# Mutating a minibinder against a nitrogen fixation protein

The target was a nitrogen fixation protein from Alphaproteobacteria.

Target sequence: MRIAVTSQNFRTVTGHAGKTRRFLLYEVGADGEPNETGRLDLPKDMTVHSASPDAPHPLDDCDCIVTGSCGEGFPRKMARRHISVYVTDLTDPAAAVRAAASGRTTH

Starting binder sequence: QNPGQRYTLQEFRAAMFKFVREEPLSEESERRVLAVVDEVVARARKSGLRELSLAQYLAKEDEIIAEQLRLFALEDQ

All structures and effects on binding described here were predicted by computation, and none was measured.

## The third helix

It seemed that Ile65Trp, placed in the starting binder, was very unfavorable to predicted binding. Ile65, on the binder's third helix, had packed against target Gln8 and Asn9, whereas the mutant could not be placed reliably on the target. The indole was probably too bulky for that spot.

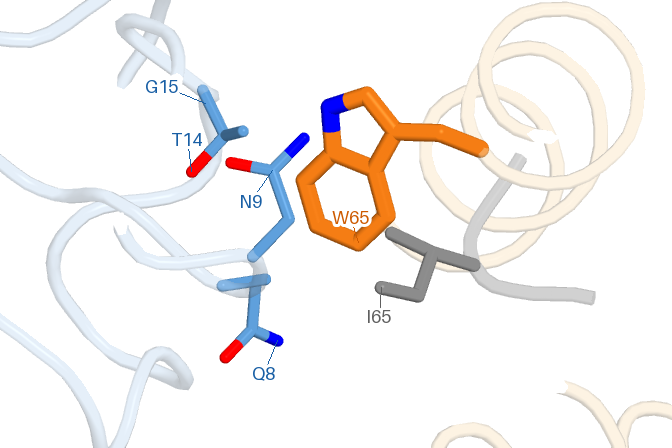
Ile65Trp, with the old side chain in gray, the new one in orange, and target Gln8, Asn9, Thr14 and Gly15 in blue. Each close-up shows one of several predicted models, with close polar atoms joined by dashes; the text goes by what most predictions agree on, which may be fewer bonds.

With Ile65Thr, predicted binding went sharply down, again without a dependable pose. Threonine keeps the β-branch but is shorter and polar, which suggested that packing against target Gln8 and Asn9 needed enough nonpolar surface as well as a suitable shape. Ile65 stayed.

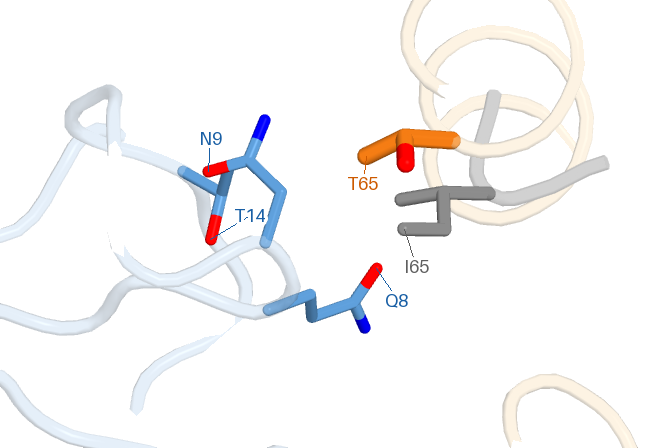
Ile65Thr beside target Gln8, Asn9 and Thr14.

Modelled binding after Ala73His remained comparable. Ala73 had only grazed target His16; the histidine packed against it and hydrogen-bonded to target Ser69, while binder Asp62 gained a hydrogen bond to target Asn9. The added contacts brought no evident benefit, and the mutation was not kept.

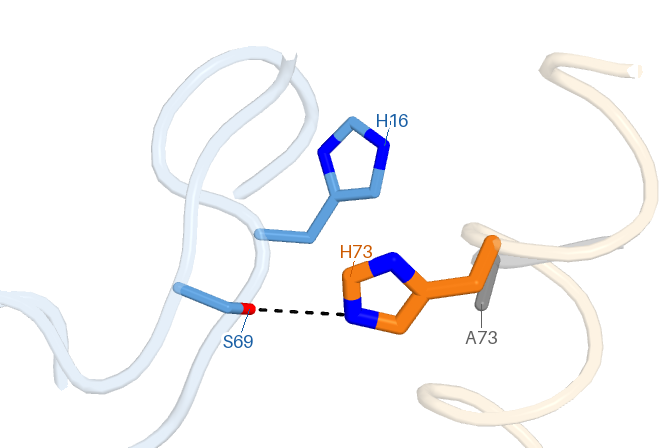
Ala73His with target His16 and Ser69.

Asp76Asn appeared strongly unfavorable to computed binding. Near the end of the helix, Asp76 had lain against target His16 and Lys19, hydrogen-bonding to the first and forming a salt bridge with the second. The mutant had no trustworthy pose. Since asparagine is nearly the same size, the lost charge was the likely cause, and aspartate was retained.

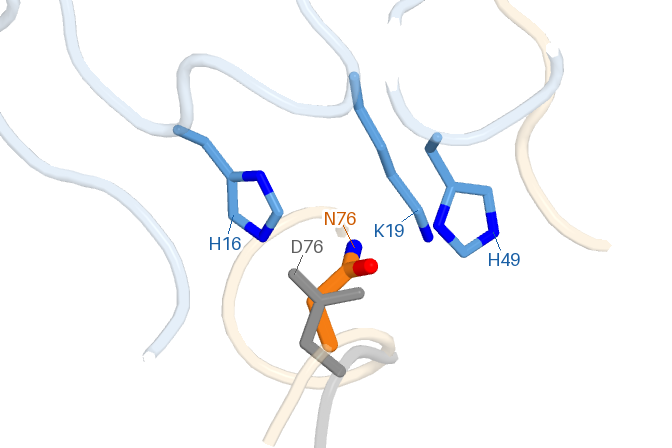
Asp76Asn, laid onto the parent's pose, with target His16, Lys19 and His49.

## The loop after the first helix

On introducing Glu23Ser, predicted binding went down. This binder loop glutamate had hydrogen-bonded to target Gln8 and rested against target Arg21 in a salt bridge. Serine presumably lacked both the reach and the charge, although its complex was too uncertain to inspect. The parent sequence was unchanged.

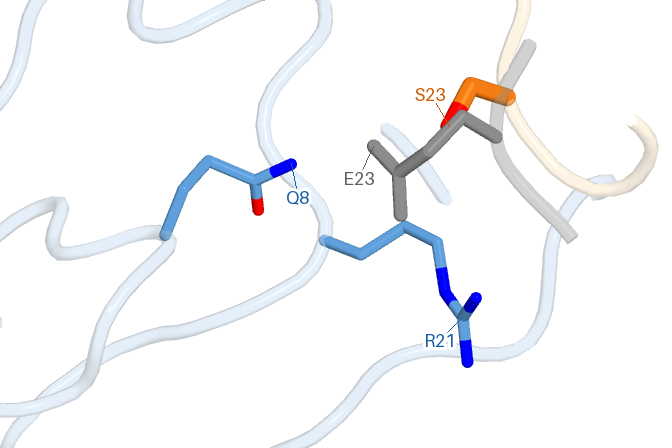
Glu23Ser near target Gln8 and Arg21.

## Along the face of the third helix

Predicted binding improved after Phe72Trp. Phe72 had packed against target His16 and Lys19, with a backbone hydrogen bond to His16. Tryptophan lost that bond but extended the packing to target Gln8 and Thr20, so the larger ring probably covered these loops better. Binder Asp62 also gained a hydrogen bond to target Asn9, and binder Leu69 reached target Gly15. This mutant became the parent sequence.

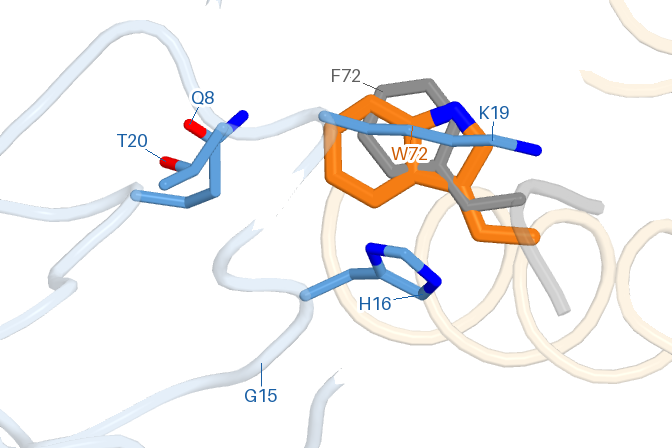
Phe72Trp among target Gln8, Gly15, His16, Lys19 and Thr20.

It seemed that Gln5Glu + Leu58Arg + Leu69Ile favored predicted binding, and all three were carried forward. Binder loop position 5 made no lasting contact either way. Arg58 packed against target Arg11 as leucine had, despite their like charges, and Ile69 touched target Gly15 but gave up Thr14. Binder Glu23 gained a salt bridge to target Arg22. These contacts did not clearly explain the gain, and no single mutation could be credited.

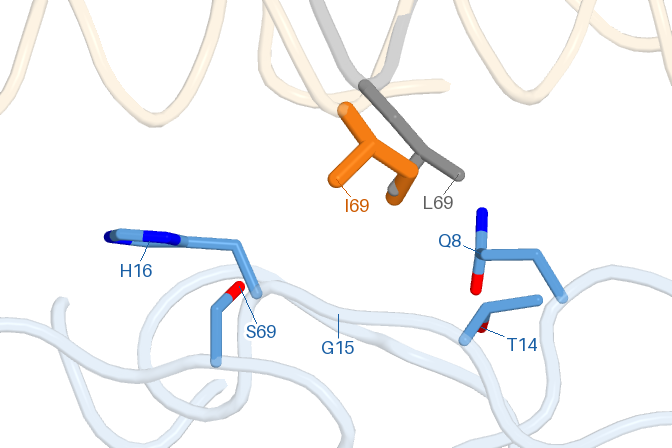
Leu69Ile with target Gln8, Thr14, Gly15, His16 and Ser69.

With Asp62Tyr + Ile65Leu + Glu75Ser, computed binding fell steeply, and the mutant was dropped. In the parent sequence, Asp62 had engaged target Asn9 and Arg11, Ile65 had packed against target Gln8 and Asn9, and Glu75 had paired with target Lys19. No reliable pose remained. Removing two salt bridges at once was plausibly costly, but the individual effects could not be separated.

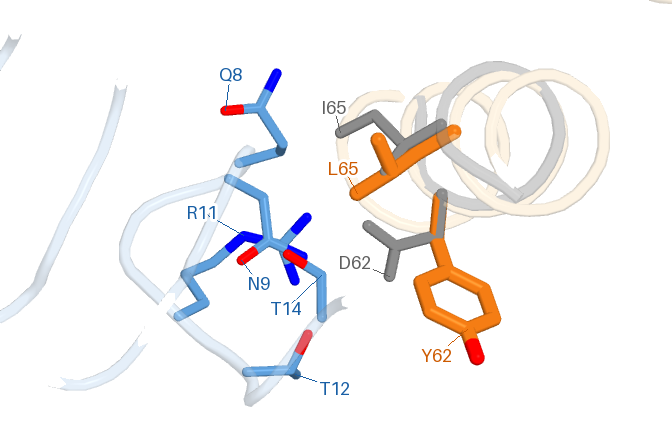
Ile65Leu and Asp62Tyr, laid onto the parent's pose, with target Gln8, Asn9, Arg11, Thr12 and Thr14.

## The loop and the middle of the third helix

Modelled binding deteriorated greatly after Pro24Glu + Ile65Tyr + Gln68Leu, which was not kept. Binder Pro24 had rested against target Arg21 and Lys44, and binder Gln68 had hydrogen-bonded to target Gln8; the mutant's placement was uncertain. Tyr65 was a reasonable suspect given the earlier tryptophan there, though it was never tried alone.

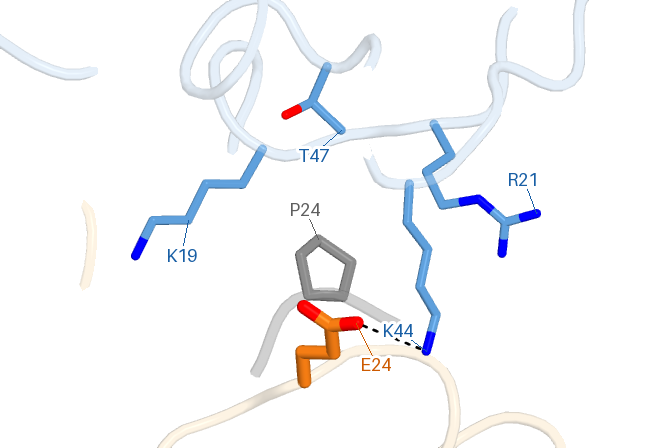
Pro24Glu near target Lys19, Arg21, Lys44 and Thr47.

Glu22Phe + Pro24Trp + Asp62Glu looked highly unfavorable to predicted binding and was discarded. Phe22 lost a backbone hydrogen bond to target Arg21 and only brushed the surface. Trp24 packed against target Lys19, Lys44 and His49, hydrogen-bonding to the last. Glu62 kept the salt bridge to target Arg11 but lost the hydrogen bond to Asn9. The new packing apparently could not make up for the polar contacts lost.

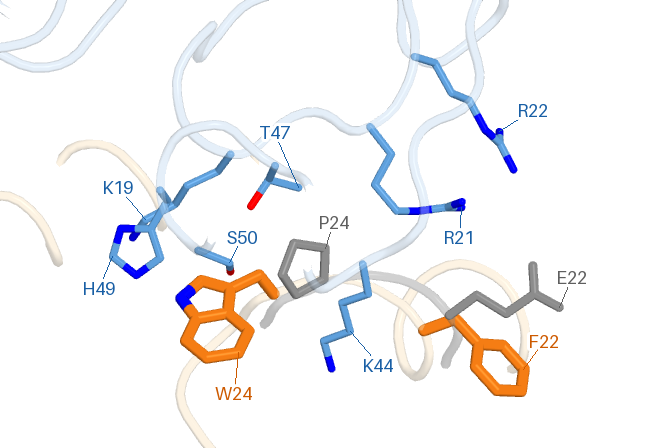
Pro24Trp and Glu22Phe with target residues including Lys19, Arg21, Lys44 and His49.

For Asp62Arg alone, predicted binding went far down. Where aspartate had held target Asn9 and Arg11, arginine found no steady partner, perhaps repelled by Arg11. The disturbance spread: binder Phe19 moved from target Arg22 to Gln8 and Asn9, and binder Glu23 lost its bonds to target Gln8 and Arg21. Asp62 stayed.

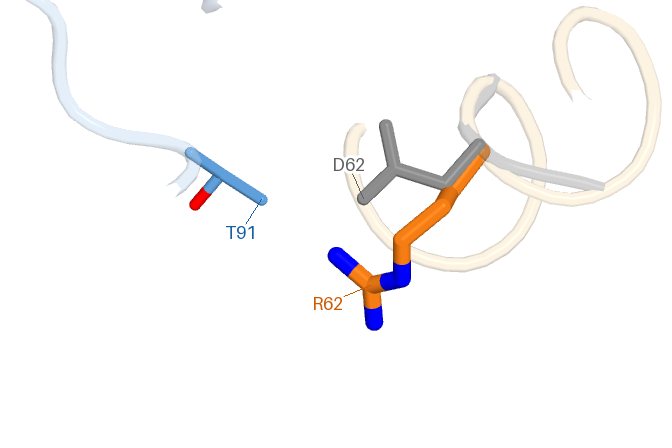
Asp62Arg, with the old binder laid onto the new pose and target Thr91 drawn.

Computed binding improved after Pro24Ala, which entered the parent sequence. Proline had packed against target Arg21 and Lys44, while alanine merely skimmed target Lys19, Lys44 and Thr47. Binder Ile69, meanwhile, gained packing against target Thr14. The local contacts did not explain the improvement; releasing proline's backbone constraint may have let the binder settle better.

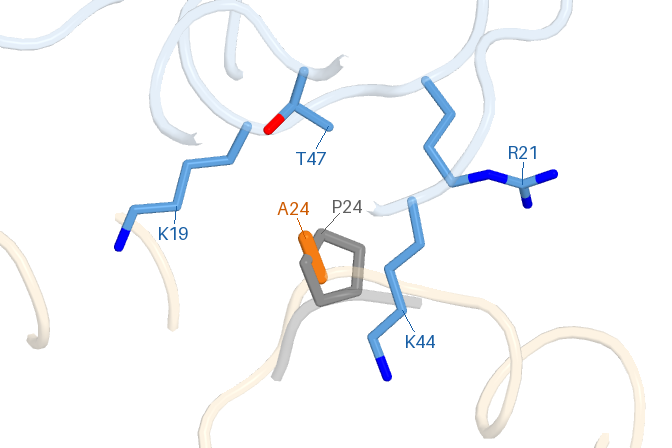
Pro24Ala beside target Lys19, Arg21, Lys44 and Thr47.

## Charged positions in the loops and third helix

It seemed that Glu23Gln was unfavorable to predicted binding, and glutamate was retained. Glutamine preserved the hydrogen bond to target Gln8 and a backbone hydrogen bond to target Lys44, but lost the salt bridge to target Arg21. Binder Ile69 also slipped off target Thr14. Together with the serine mutant, this pointed to a need for negative charge here.

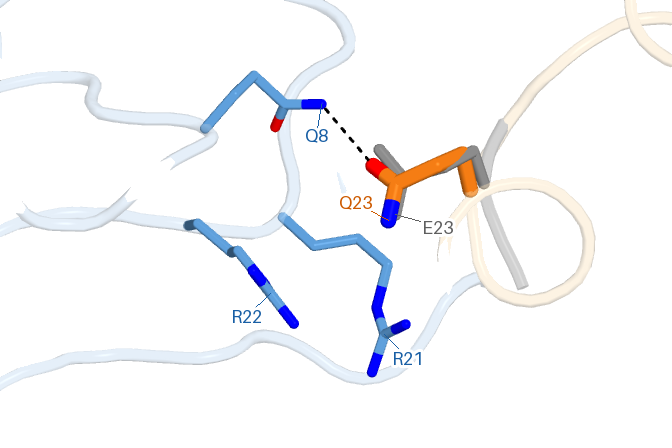
Glu23Gln with target Gln8, Arg21 and Arg22.

With Glu23Gln + Arg58Glu + Trp72Phe, modelled binding dropped sharply, and the parent sequence stood. Glu58 formed a salt bridge with target Arg11, but Gln23 again lost its bridge to target Arg21, and Phe72 no longer reached target Gln8 or Thr20. The fall exceeded that of Glu23Gln alone, consistent with a contribution from Trp72, although the effect of Glu58 was not isolated.

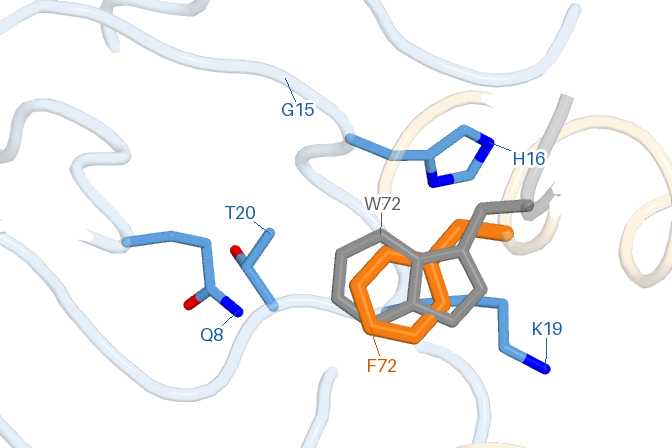
Trp72Phe among target Gln8, Gly15, His16, Lys19 and Thr20.

Predicted binding after Arg50Lys remained comparable. Neither side chain at this binder loop position made a persistent contact with the target, and the charge was conserved, so the interface presumably felt little difference. Arg50 was left in place.

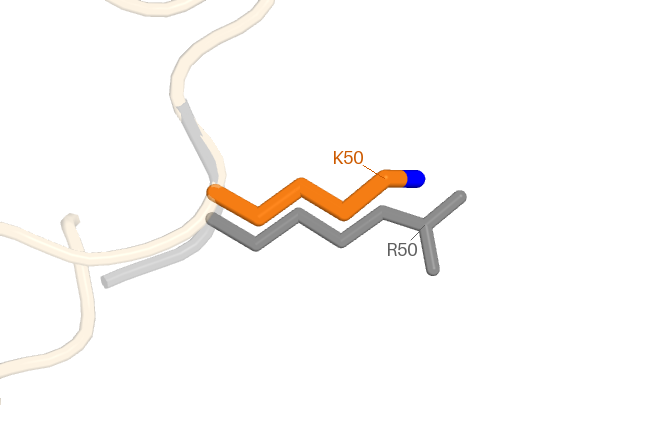
Arg50Lys, with no target residue near enough to be drawn.

Asp62Ala appeared very unfavorable to computed binding and was rejected. Alanine lost both the hydrogen bond to target Asn9 and the salt bridge to target Arg11. New contacts from binder Phe19 to target Gln8 and binder Glu22 to target Arg22 did not compensate. Because alanine adds neither bulk nor positive charge, this suggested that the aspartate's own interactions mattered.

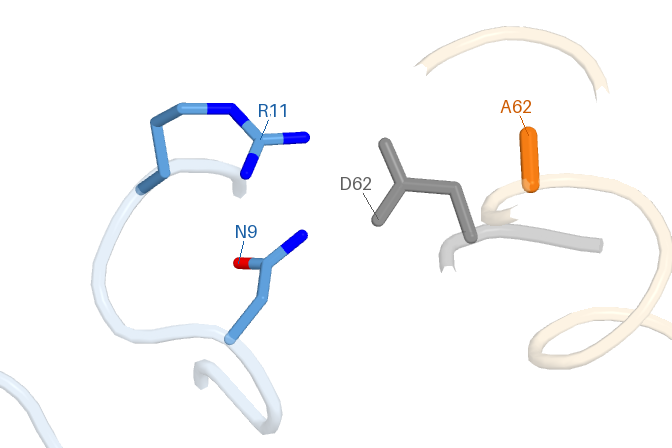
Asp62Ala opposite target Asn9 and Arg11.

## Around target Gln8, Lys19 and Arg21

For Phe19Trp + Glu22Met + Glu75His, predicted binding went down, and none was kept. On the binder's first helix, Trp19 made only glancing contacts where phenylalanine had packed against target Arg22. Met22 retained the backbone hydrogen bond to target Arg21 and packed against it. His75 lost the salt bridge to target Lys19, one plausible cost that could not be separated from the others.

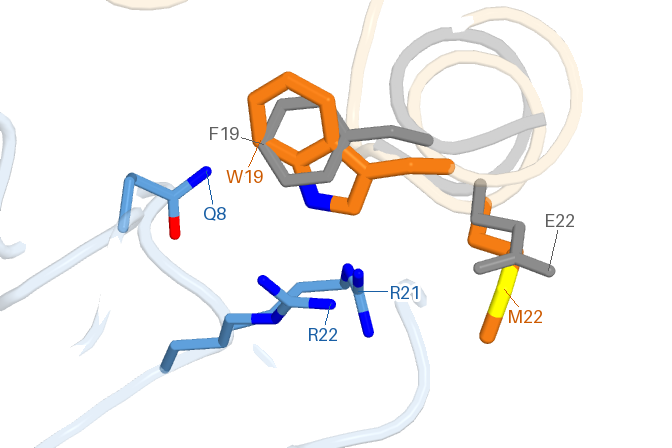
Glu22Met and Phe19Trp with target Gln8, Arg21 and Arg22.

Modelled binding improved after Gln68Glu, which was carried forward. Both side chains hydrogen-bonded from the third helix to target Gln8, and binder Asp76 gained packing against target His16. A carboxylate may accept that hydrogen bond more strongly, or better complement a site rich in arginine and lysine, but the contacts alone did not settle this.

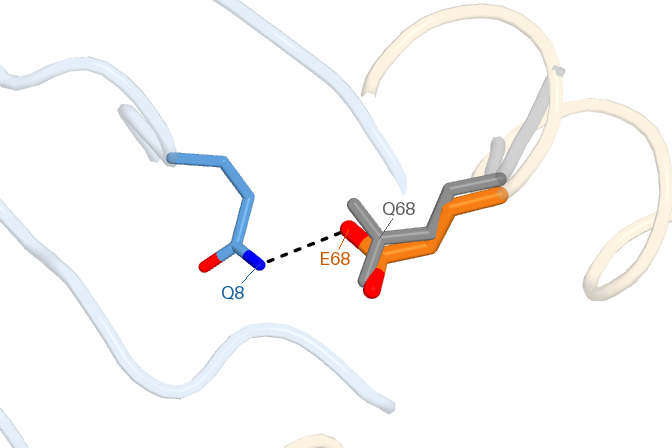
Gln68Glu beside target Gln8.

It seemed that Ala24Asp was inconsequential for predicted binding. Alanine had scarcely met the target, while aspartate packed against target Thr47 and hydrogen-bonded to Thr47, His49 and Ser50. The cost of stripping water from the carboxylate may have offset those bonds. Ala24 stayed.

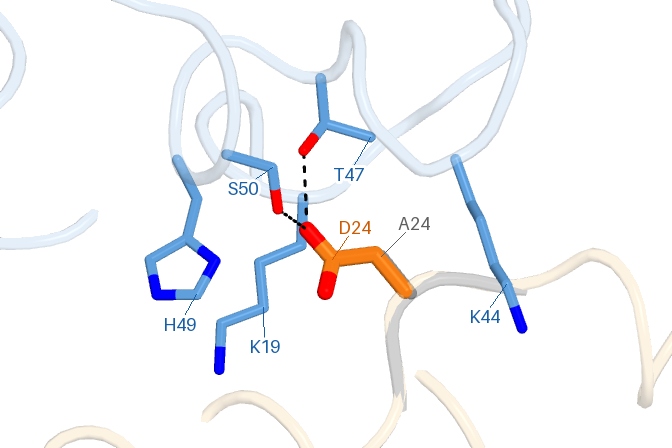
Ala24Asp with target Lys19, Lys44, Thr47, His49 and Ser50.

## The whole interface

The best design carried Gln5Glu + Pro24Ala + Leu58Arg + Gln68Glu + Leu69Ile + Phe72Trp. It was predicted to bind far better than the starting binder, with a confidently modelled interface.

Final binder sequence: QNPGERYTLQEFRAAMFKFVREEALSEESERRVLAVVDEVVARARKSGLRELSLAQYRAKEDEIIAEEIRLWALEDQ

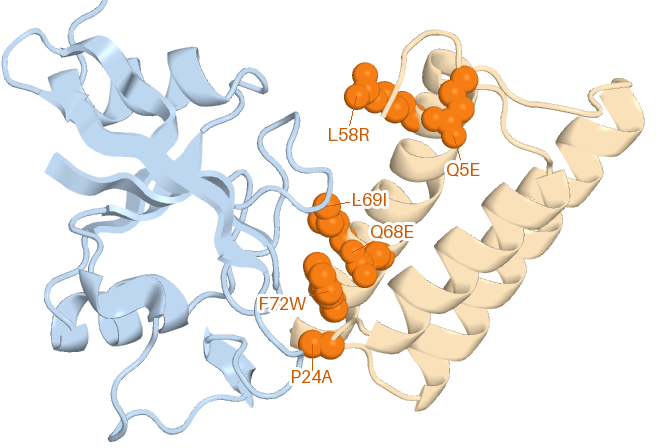
The final complex, with the target in pale blue, the binder in pale orange and side chains that differ from the start as orange spheres.

The predictions favored an acidic binder face against the target's basic loops. Binder Glu22 and Glu23 paired with target Arg21, binder Glu61 and Asp62 with target Arg11, and binder Glu75 with target Lys19. Single mutations most clearly supported Glu23, Asp62, Glu68 and Asp76, whose hydrogen bonds went to target Gln8, Asn9 and His16.

For packing, they favored isoleucine at binder position 65, against target Gln8 and Asn9, and tryptophan at 72, across target Gln8, His16 and Lys19. Binder Phe19 and Ile69 added contacts, though neither was tested alone, and position 24 did well with alanine or aspartate. The predictions argued against neutralizing the acids at 23, 62 or 76, reversing the charge at 62, and putting a bulky aromatic or small polar side chain at 65.